Biochemist: The target is a DUF1828 domain-containing protein from Campylobacter bilis, possibly just one domain of it, and the binder is a nanobody.

Target sequence: MFICTKKDDCIKLSDGSETLRMLSLRGLDFDSEERLKDLQAIFYDFNIQKQNDDLFIFCKENELQARQANLIQAFVSINTI

Starting nanobody: QVQLQESGGGSVQAGGSLKLSCAASGRTDSIFNMGWFRQAPGQDREFVATIDLLGDTDYADSVKGRFTISRDNAKNTGYLQMNSLKPEDTAVYYCAALRGGYIRDPRTYDYWGQGTQVTVSS

The predicted pose of the binder on its target:
């Protein structure tokens, strides 16, 4: 479930820290340089910002549906590391 | 391709104020976070502040209450208002832009300015 925050025509979509929390509950931490490198590549490709455990992206209102789909794809990729 | 240019650095007495500017040019539609980092001689680059497209901010504990980050999206320019400056704030200040990564981690930032010197004398 995404948390949607809007100001003007800009939207911020957040996972509410769920993706990294769920991986941590499975015993998968991103402590090693190898895992951090894989994670950073996904963040770069999908324009994902990370603050603590919160993952979020920005888009315009007319891009919302497409960006939600992209974010789901990114989270699937993160889960397969 | 994004180019960042800082300005506004200089020398000031402790307790004084400075305002830094960061002008962005090029493919600025890919800039979602603008950040400020600083580096004192012999030390690693340190997170200072970041601001996103919605204006949400994050500050290092050492500067909270003294520094204010802002941005003007129409001008593609970020600002760092630095008040109540201390000698330990002396550093080269860098503007940076993040395409994707950890907003506090300088290693994940994609675009960097050349830096502007801030010197605070006691």
């Amino acid at each position: 479930m995404f948390i949607c925050t809007k100001k003007d025509d800009c939207i911020k979509l957040s996972d509410g820290s769920e993706t990294l929390r769920m991986l941590s509950l499975r015993g998968l931490d991103f402590d090693s340089e190898e895992r951090l490198k894989d994670l950073q590549a996904i963040f770069y490709d999908f324009n994902i910002q990370k603050q603590n455990d919160d993952l979020f992206i920005f888009c315009k209102e007319n891009e919302l549906q497409a960006r939600q789909a992209n974010l789901i794809q990114a989270f699937v990729s993160i889960n397969t590391i | 391709q994004v180019q960042l240019q800082e300005s506004g650095g200089g020398s000031v007495q402790a307790g004084g104020s400075l305002k830094l500017s960061c002008a962005a040019s090029g493919r600025t539609d890919s800039i979602f976070n603008m950040g400020w980092f600083r580096q004192a001689p012999g030390q690693d680059r340190e997170f200072v502040a970041t601001i996103d497209l919605l204006g949400d901010t994050d500050y290092a504990d050492s500067v909270k209450g003294r520094f204010t980050i802002s941005r003007d999206n129409a001008k593609n320019t970020g600002y760092l208002q630095m008040n109540s400056l201390k000698p330990e704030d002396t550093a080269v200040y860098y503007c940076a832009a993040l395409r994707g990564g950890y907003i506090r981690d300088p290693r994940t930032y994609d675009y960097w300015g050349q830096g502007t010197q801030v010197t605070v004398s006691s």

What does the site look like?

Structural biologist: It combines a helix carrying target Q40, F43 and Y44, a loop with N47 and I48, and strands bearing Q49, K50, Q51, F56 and F58. Alongside lies the target's stretch from T5 to K12. Numbering is sequential along each chain, without an antibody scheme. Every structure and outcome here comes from computational prediction and assessment of the interface, not from measurement.

Biochemist: What does the replacement D52Y do in the nanobody's CDR2?

Structural biologist: D52 forms a salt bridge with target K12 and rests against F58. With tyrosine, predicted affinity decreases. The ring reaches target F56 and F58 and hydrogen-bonds to Q51, but the salt bridge goes, as does binder N33's hydrogen bond to target Q49. The new contacts probably cannot repay those losses.

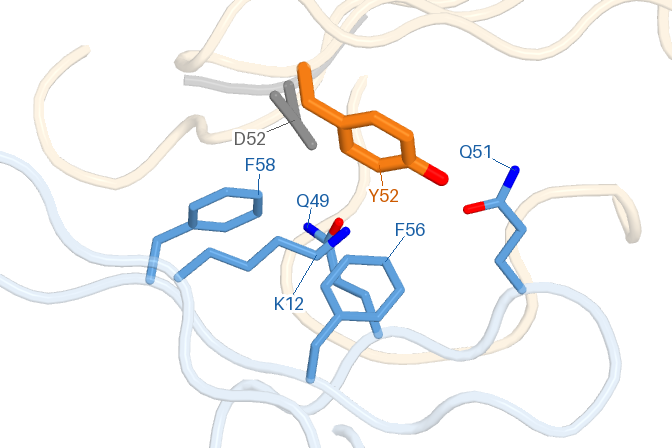
D52Y near target K12, Q51, F56 and F58, with the old side chain gray, the new one orange and target residues blue. Throughout, dashed lines are the polar contacts of just the one model drawn; some don't hold up in repeat predictions, and the text doesn't count them.

Biochemist: And L53Y, next door?

Structural biologist: L53 lies against target C10 and F58. The predicted effect is neutral. Tyrosine keeps C10 but leaves F58, while binder F32 shifts from target N47 to C10. It looks like an even trade, and the starting nanobody remains the best design so far.

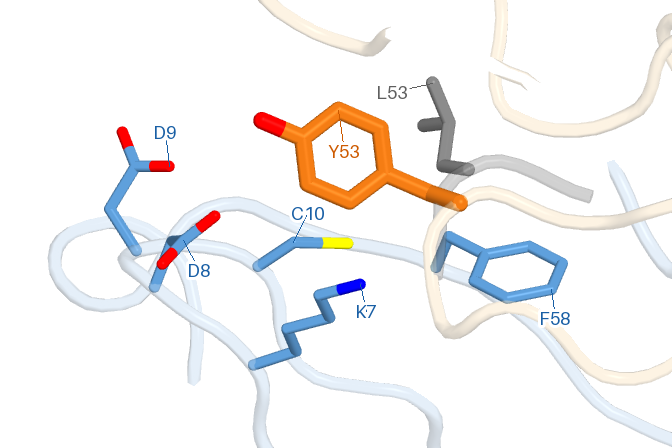
L53Y beside target D8, C10 and F58.

Biochemist: What about Y102H with I103R in CDR3?

Structural biologist: Y102 touches target F43 and K50. I103 pairs its backbone with that of K50 and touches Q51. This design underperforms badly in silico, and its placement is too uncertain to read contacts from. Arginine near a target lysine could be repulsive, but neither replacement can be singled out.

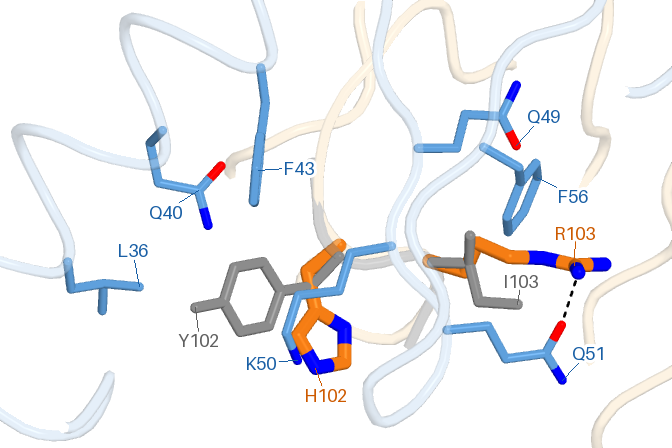
Y102H and I103R near target F43, K50 and Q51.

Biochemist: How does L54F fare?

Structural biologist: L54 in CDR2 nestles among target T5, K7, C10, K12 and F58, with a backbone hydrogen bond to K7. Phenylalanine is computed to be unfavorable. No reliable binding arrangement emerges, so I can only suggest that a rigid ring suits this spot less well than leucine.

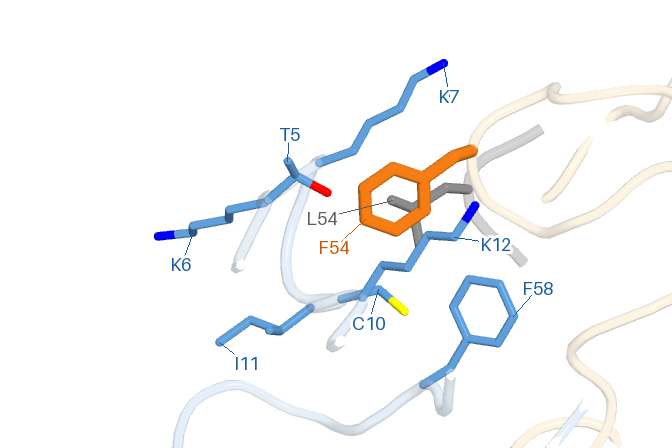
L54F among target T5, K7, C10, K12 and F58.

Biochemist: And L98Y?

Structural biologist: L98 in CDR3 leans on target Q49. Tyrosine is predicted to diminish binding sharply. The complex is not modelled with confidence, though crowding beside Q49 is a plausible cause.

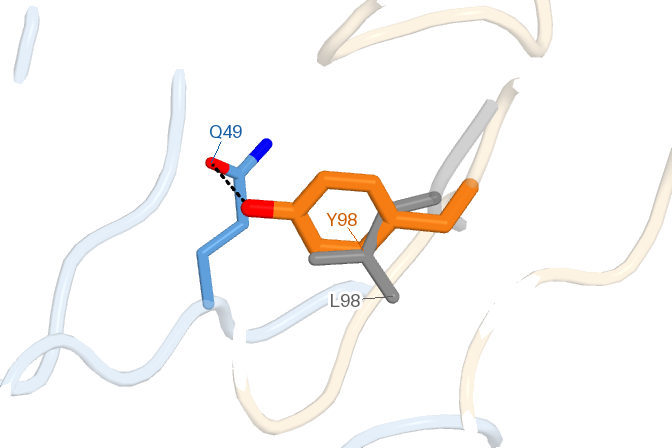
L98Y next to target Q49.

Biochemist: Suppose L98Q comes together with R99S.

Structural biologist: Besides L98's contact with target Q49, that involves R99, which lies along target Y44, hydrogen-bonds to its backbone, and uses its own backbone to bond to Q49. The predicted effect is strongly negative, with no dependable pose. Serine lacks arginine's reach and glutamine is more polar than leucine, so either could contribute.

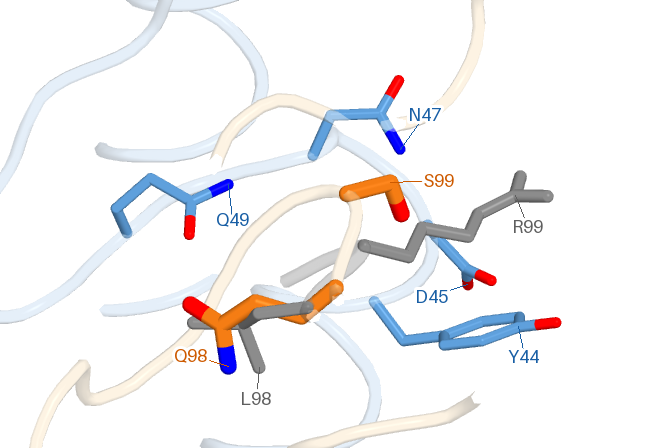
L98Q and R99S, overlaid on the earlier design's pose, near target Y44, N47 and Q49.

Biochemist: What happens with F32Y in CDR1?

Structural biologist: F32 sits against target N47 and F58. Predicted affinity is essentially unchanged. Tyrosine keeps the same partners, suggesting that the ring makes the contact and the hydroxyl adds little.

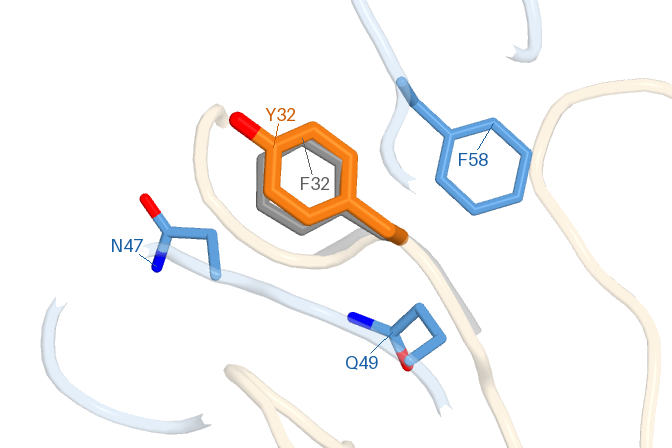
F32Y near target N47, Q49 and F58.

Biochemist: And T108N, farther along CDR3?

Structural biologist: T108 rests on target Q40. Asparagine is computed to be highly unfavorable, and the nanobody's position becomes uncertain. That modest original contact does not explain so large an effect.

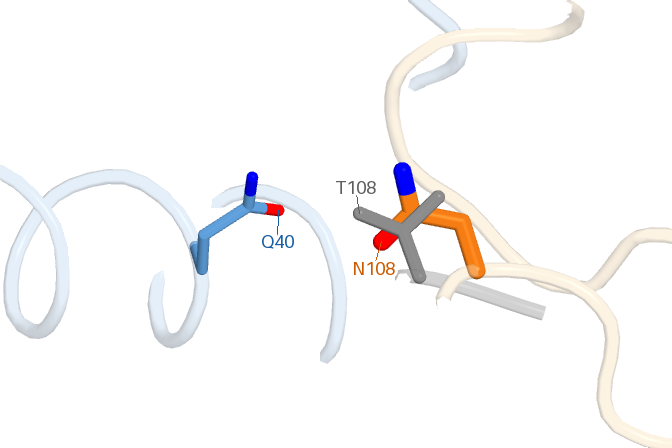
T108N beside target Q40.

Biochemist: What does L98F do?

Structural biologist: It again replaces the leucine touching target Q49, and predicted affinity decreases steeply. There is no trustworthy pose to inspect. Since phenylalanine and tyrosine fare alike, the ring is a likelier problem than the hydroxyl.

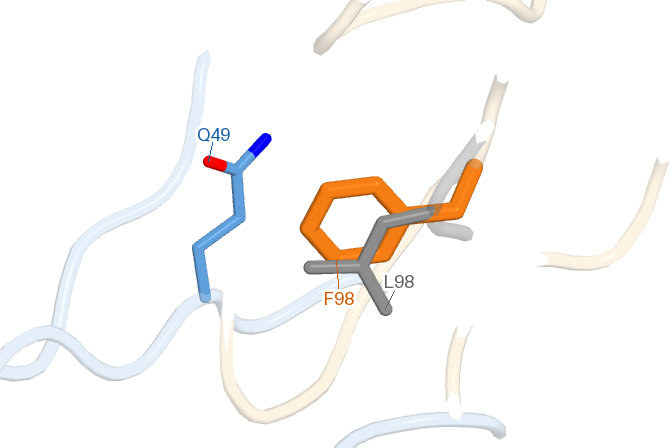
L98F next to target Q49.

Biochemist: How about G101V with D110E?

Structural biologist: In CDR3, G101 forms backbone-to-backbone hydrogen bonds with target I48 and K50, much as neighboring strands in a sheet do, and D110 touches Y44. The pair greatly underperforms in silico, without a credible binding arrangement. Valine might obstruct that close backbone approach, but its effect cannot be separated from the glutamate's.

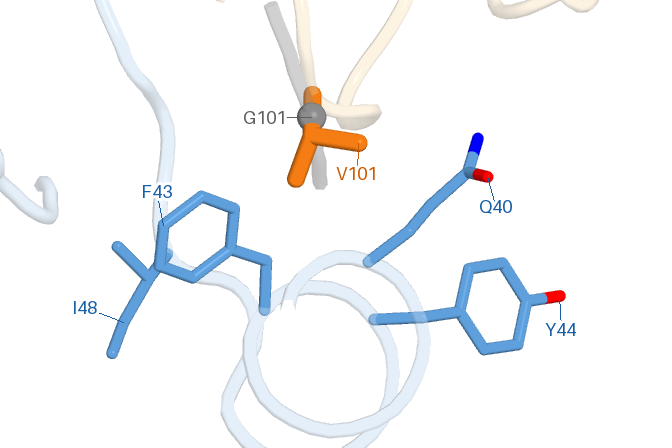
G101V near target Q40, F43, Y44 and I48.

Biochemist: And G100Q?

Structural biologist: G100 hydrogen-bonds through its backbone to target Q40. The predicted effect is negative. The pose is doubtful, but a long polar side chain may be hard to fit against the target's helix.

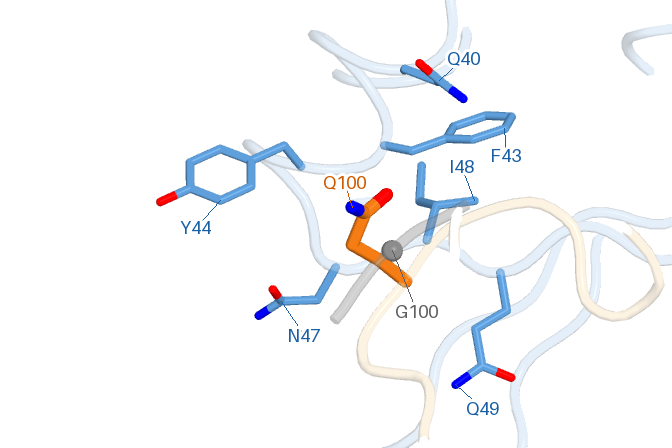
G100Q near target Q40, F43, Y44 and N47.

Biochemist: What about D58L with Y102L?

Structural biologist: Binder D58 in CDR2 hydrogen-bonds to target Q51, while Y102 touches F43 and K50. Together the replacements are predicted to diminish binding. The leucines keep those neighbors, but the hydrogen bond disappears, and binder D52 and D56 lose their salt bridges to target K12. Those polar losses may be the cause, though I cannot assign them to one replacement. The starting nanobody is still the best design so far.

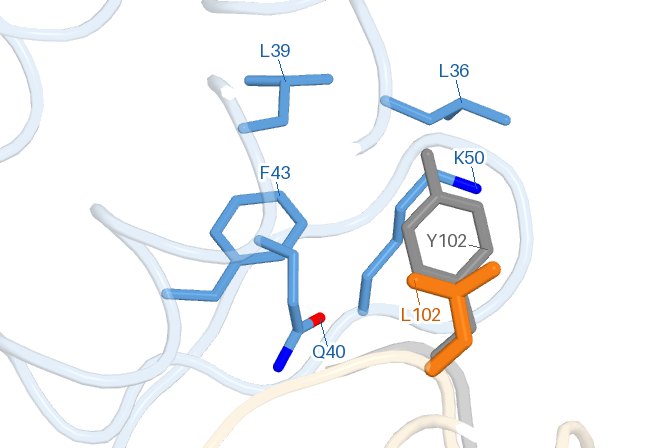
Y102L near target Q40, F43 and K50.

Biochemist: What if N33Q is combined with L53Y?

Structural biologist: N33 in CDR1 hydrogen-bonds to target Q49, and L53 touches C10 and F58. This design outperforms the start in silico and becomes the best design so far, so both replacements carry forward. Q33 keeps the hydrogen bond and also lies against Q49, binder L98 gains a backbone bond to that same residue, and Y53 contacts target C10. Because L53Y alone is neutral, the longer glutamine probably supplies the gain, by itself or in concert with the tyrosine.

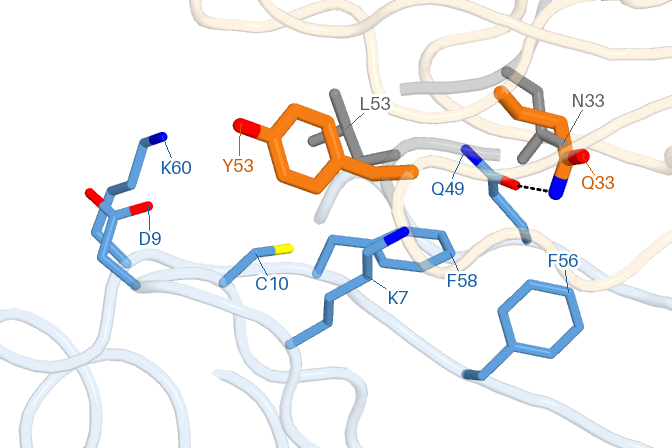
N33Q and L53Y near target C10, Q49 and F58.

Biochemist: What does Y102D do on that background?

Structural biologist: Here Y102 rests against target K50. With aspartate, predicted affinity increases, making this the best design so far. D102 forms a salt bridge with K50, although binder Q33 and L98 lose their hydrogen bonds to target Q49. Pairing with the lysine's charge appears to be worth more than laying a ring beside it.

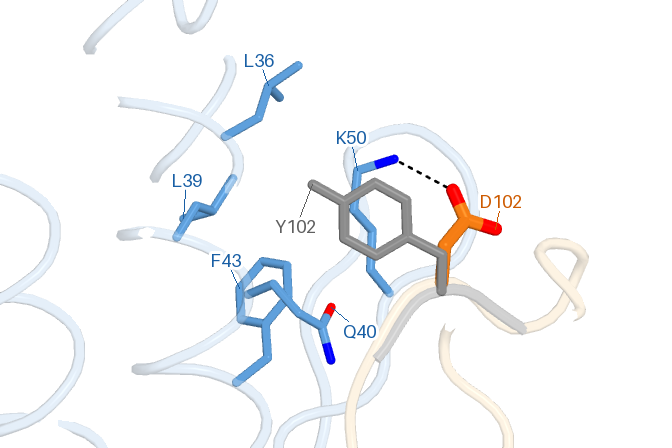
Y102D near target F43 and K50.

Biochemist: And adding G100A?

Structural biologist: G100 still offers its backbone hydrogen bond to target Q40. Alanine is computed to be favorable and joins the best design so far. It gives up that bond but fits against target Y44 and N47. Binder Q33 regains its hydrogen bond to target Q49, and Y53 gains one to D8. A methyl group probably fills a small space that glutamine would overfill, and may steady the loop.

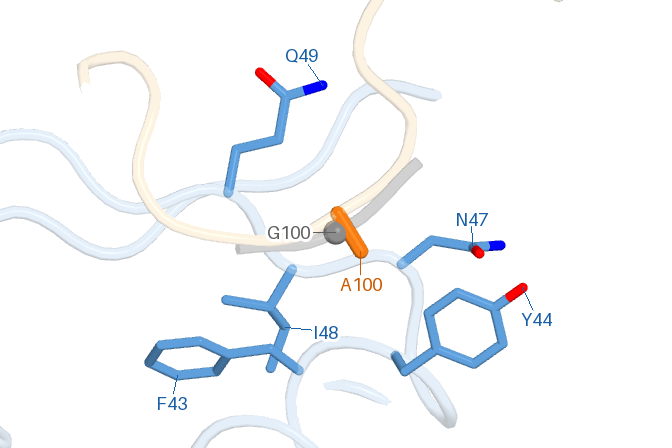
G100A near target F43, Y44 and N47.

Biochemist: How does L54Y with R99Q compare?

Structural biologist: L54 now touches target T5, K6, K7, K12 and F58. R99 hydrogen-bonds to Y44, N47 and Q49 and lies along Y44. The pair is predicted to diminish binding greatly and is not kept. Y54 adds hydrogen bonds to the target backbone at C10, I11 and K12, but Q99 loses those to Y44 and Q49. Losing arginine's network may outweigh the gains, yet phenylalanine at 54 is also unfavorable, so either replacement could be responsible.

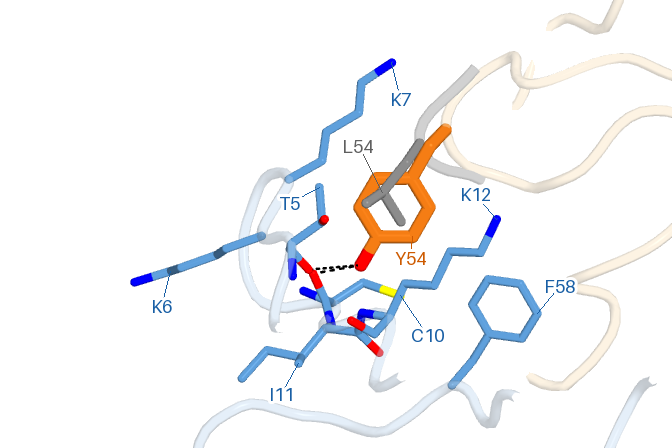
L54Y among target T5, K7, C10, I11, K12 and F58.

Biochemist: And A100P?

Structural biologist: A100 contacts target Y44 and N47. With proline, the predicted effect is strongly negative. It keeps both and adds F43, but binder R99 loses hydrogen bonds to the Y44 backbone and N47, and L98 loses its backbone bond to target Q49. Proline's constrained backbone probably pulls its neighbors out of position.

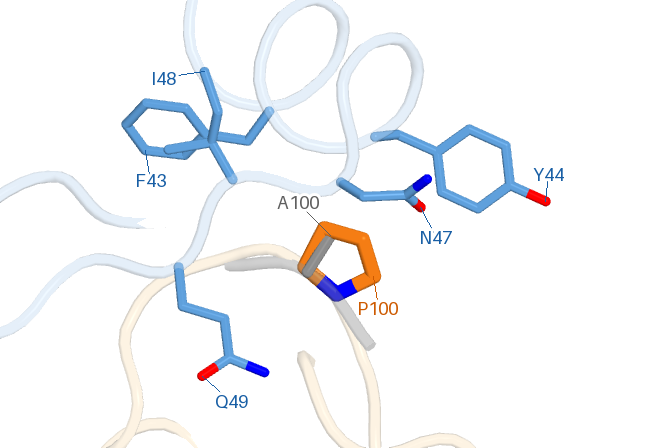
A100P near target F43, Y44 and N47.

Biochemist: What about I103D?

Structural biologist: I103 pairs with the backbone of target K50 and touches Q51. Aspartate underperforms the best design so far in silico. The backbone pairing survives, but no new salt bridge to K50 forms. CDR1 also rearranges, with binder F32 leaving target C10 and F58 while I31 moves in. Proximity to a lysine is apparently not enough to make an acid useful.

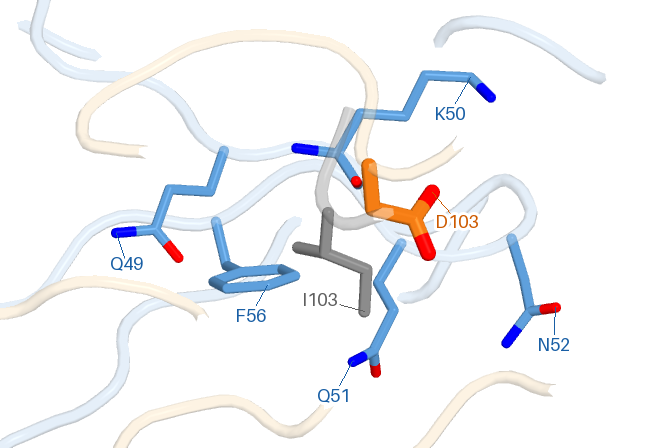
I103D near target Q49, K50, Q51 and F56.

Biochemist: And T108L?

Structural biologist: By now T108 only grazes target Q40. The replacement is computed to be neutral and is not carried forward. Leucine just brushes Q40 and Y44, while binder D58 loses its hydrogen bond to target Q51. The position looks peripheral here, although asparagine's large penalty on the starting background remains unexplained.

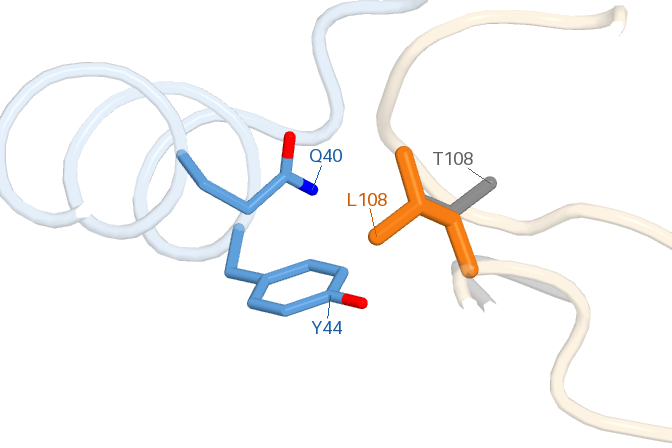
T108L near target Q40 and Y44.

Biochemist: Which design is best overall?

Structural biologist: The one carrying N33Q, L53Y, G100A and Y102D. It outperforms the start by a wide margin in silico, and its interface is predicted with confidence.

Final nanobody: QVQLQESGGGSVQAGGSLKLSCAASGRTDSIFQMGWFRQAPGQDREFVATIDYLGDTDYADSVKGRFTISRDNAKNTGYLQMNSLKPEDTAVYYCAALRAGDIRDPRTYDYWGQGTQVTVSS

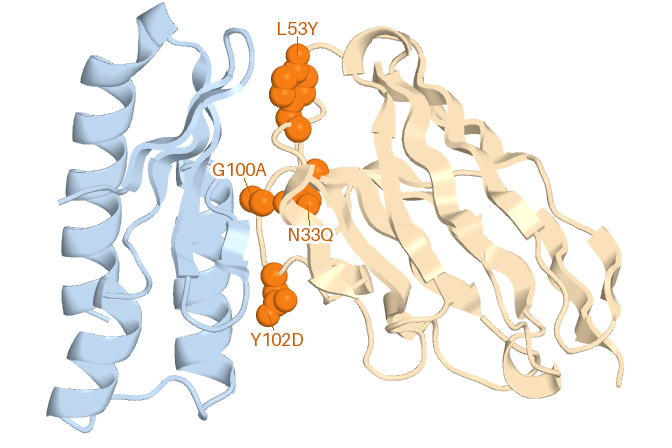
The whole final complex, with the target pale blue, the binder pale orange and side chains that differ from the start shown as orange spheres.

Biochemist: So what does this target want from a binder?

Structural biologist: The predictions favor a CDR3 that pairs backbone to backbone with target I48 and K50, through binder G101 and I103. Around that pairing, they favor leucine at binder position 98 against target Q49, arginine at 99 bonding to Y44 and N47, a small alanine at 100, and aspartate at 102 to meet K50's charge. The support for G101 and R99 is less direct, since they are only replaced in pairs.

In CDR1 and CDR2, they favor glutamine at 33 against target Q49, tested alongside tyrosine at 53, and either phenylalanine or tyrosine at 32. Leucine at 54 fits among the target's T5, K7, K12 and F58. Aspartates at 52 and 56 pair with target K12, and the one at 58 bonds to Q51.

They disfavor aromatic rings at binder positions 52, 54 and 98, glutamine or proline at 100, aspartate at 103 and, at least on the starting background, asparagine at 108. Extra contact is not predicted to help when it comes at the cost of the salt bridges to target K12 or the hydrogen bonds around Y44 and Q49.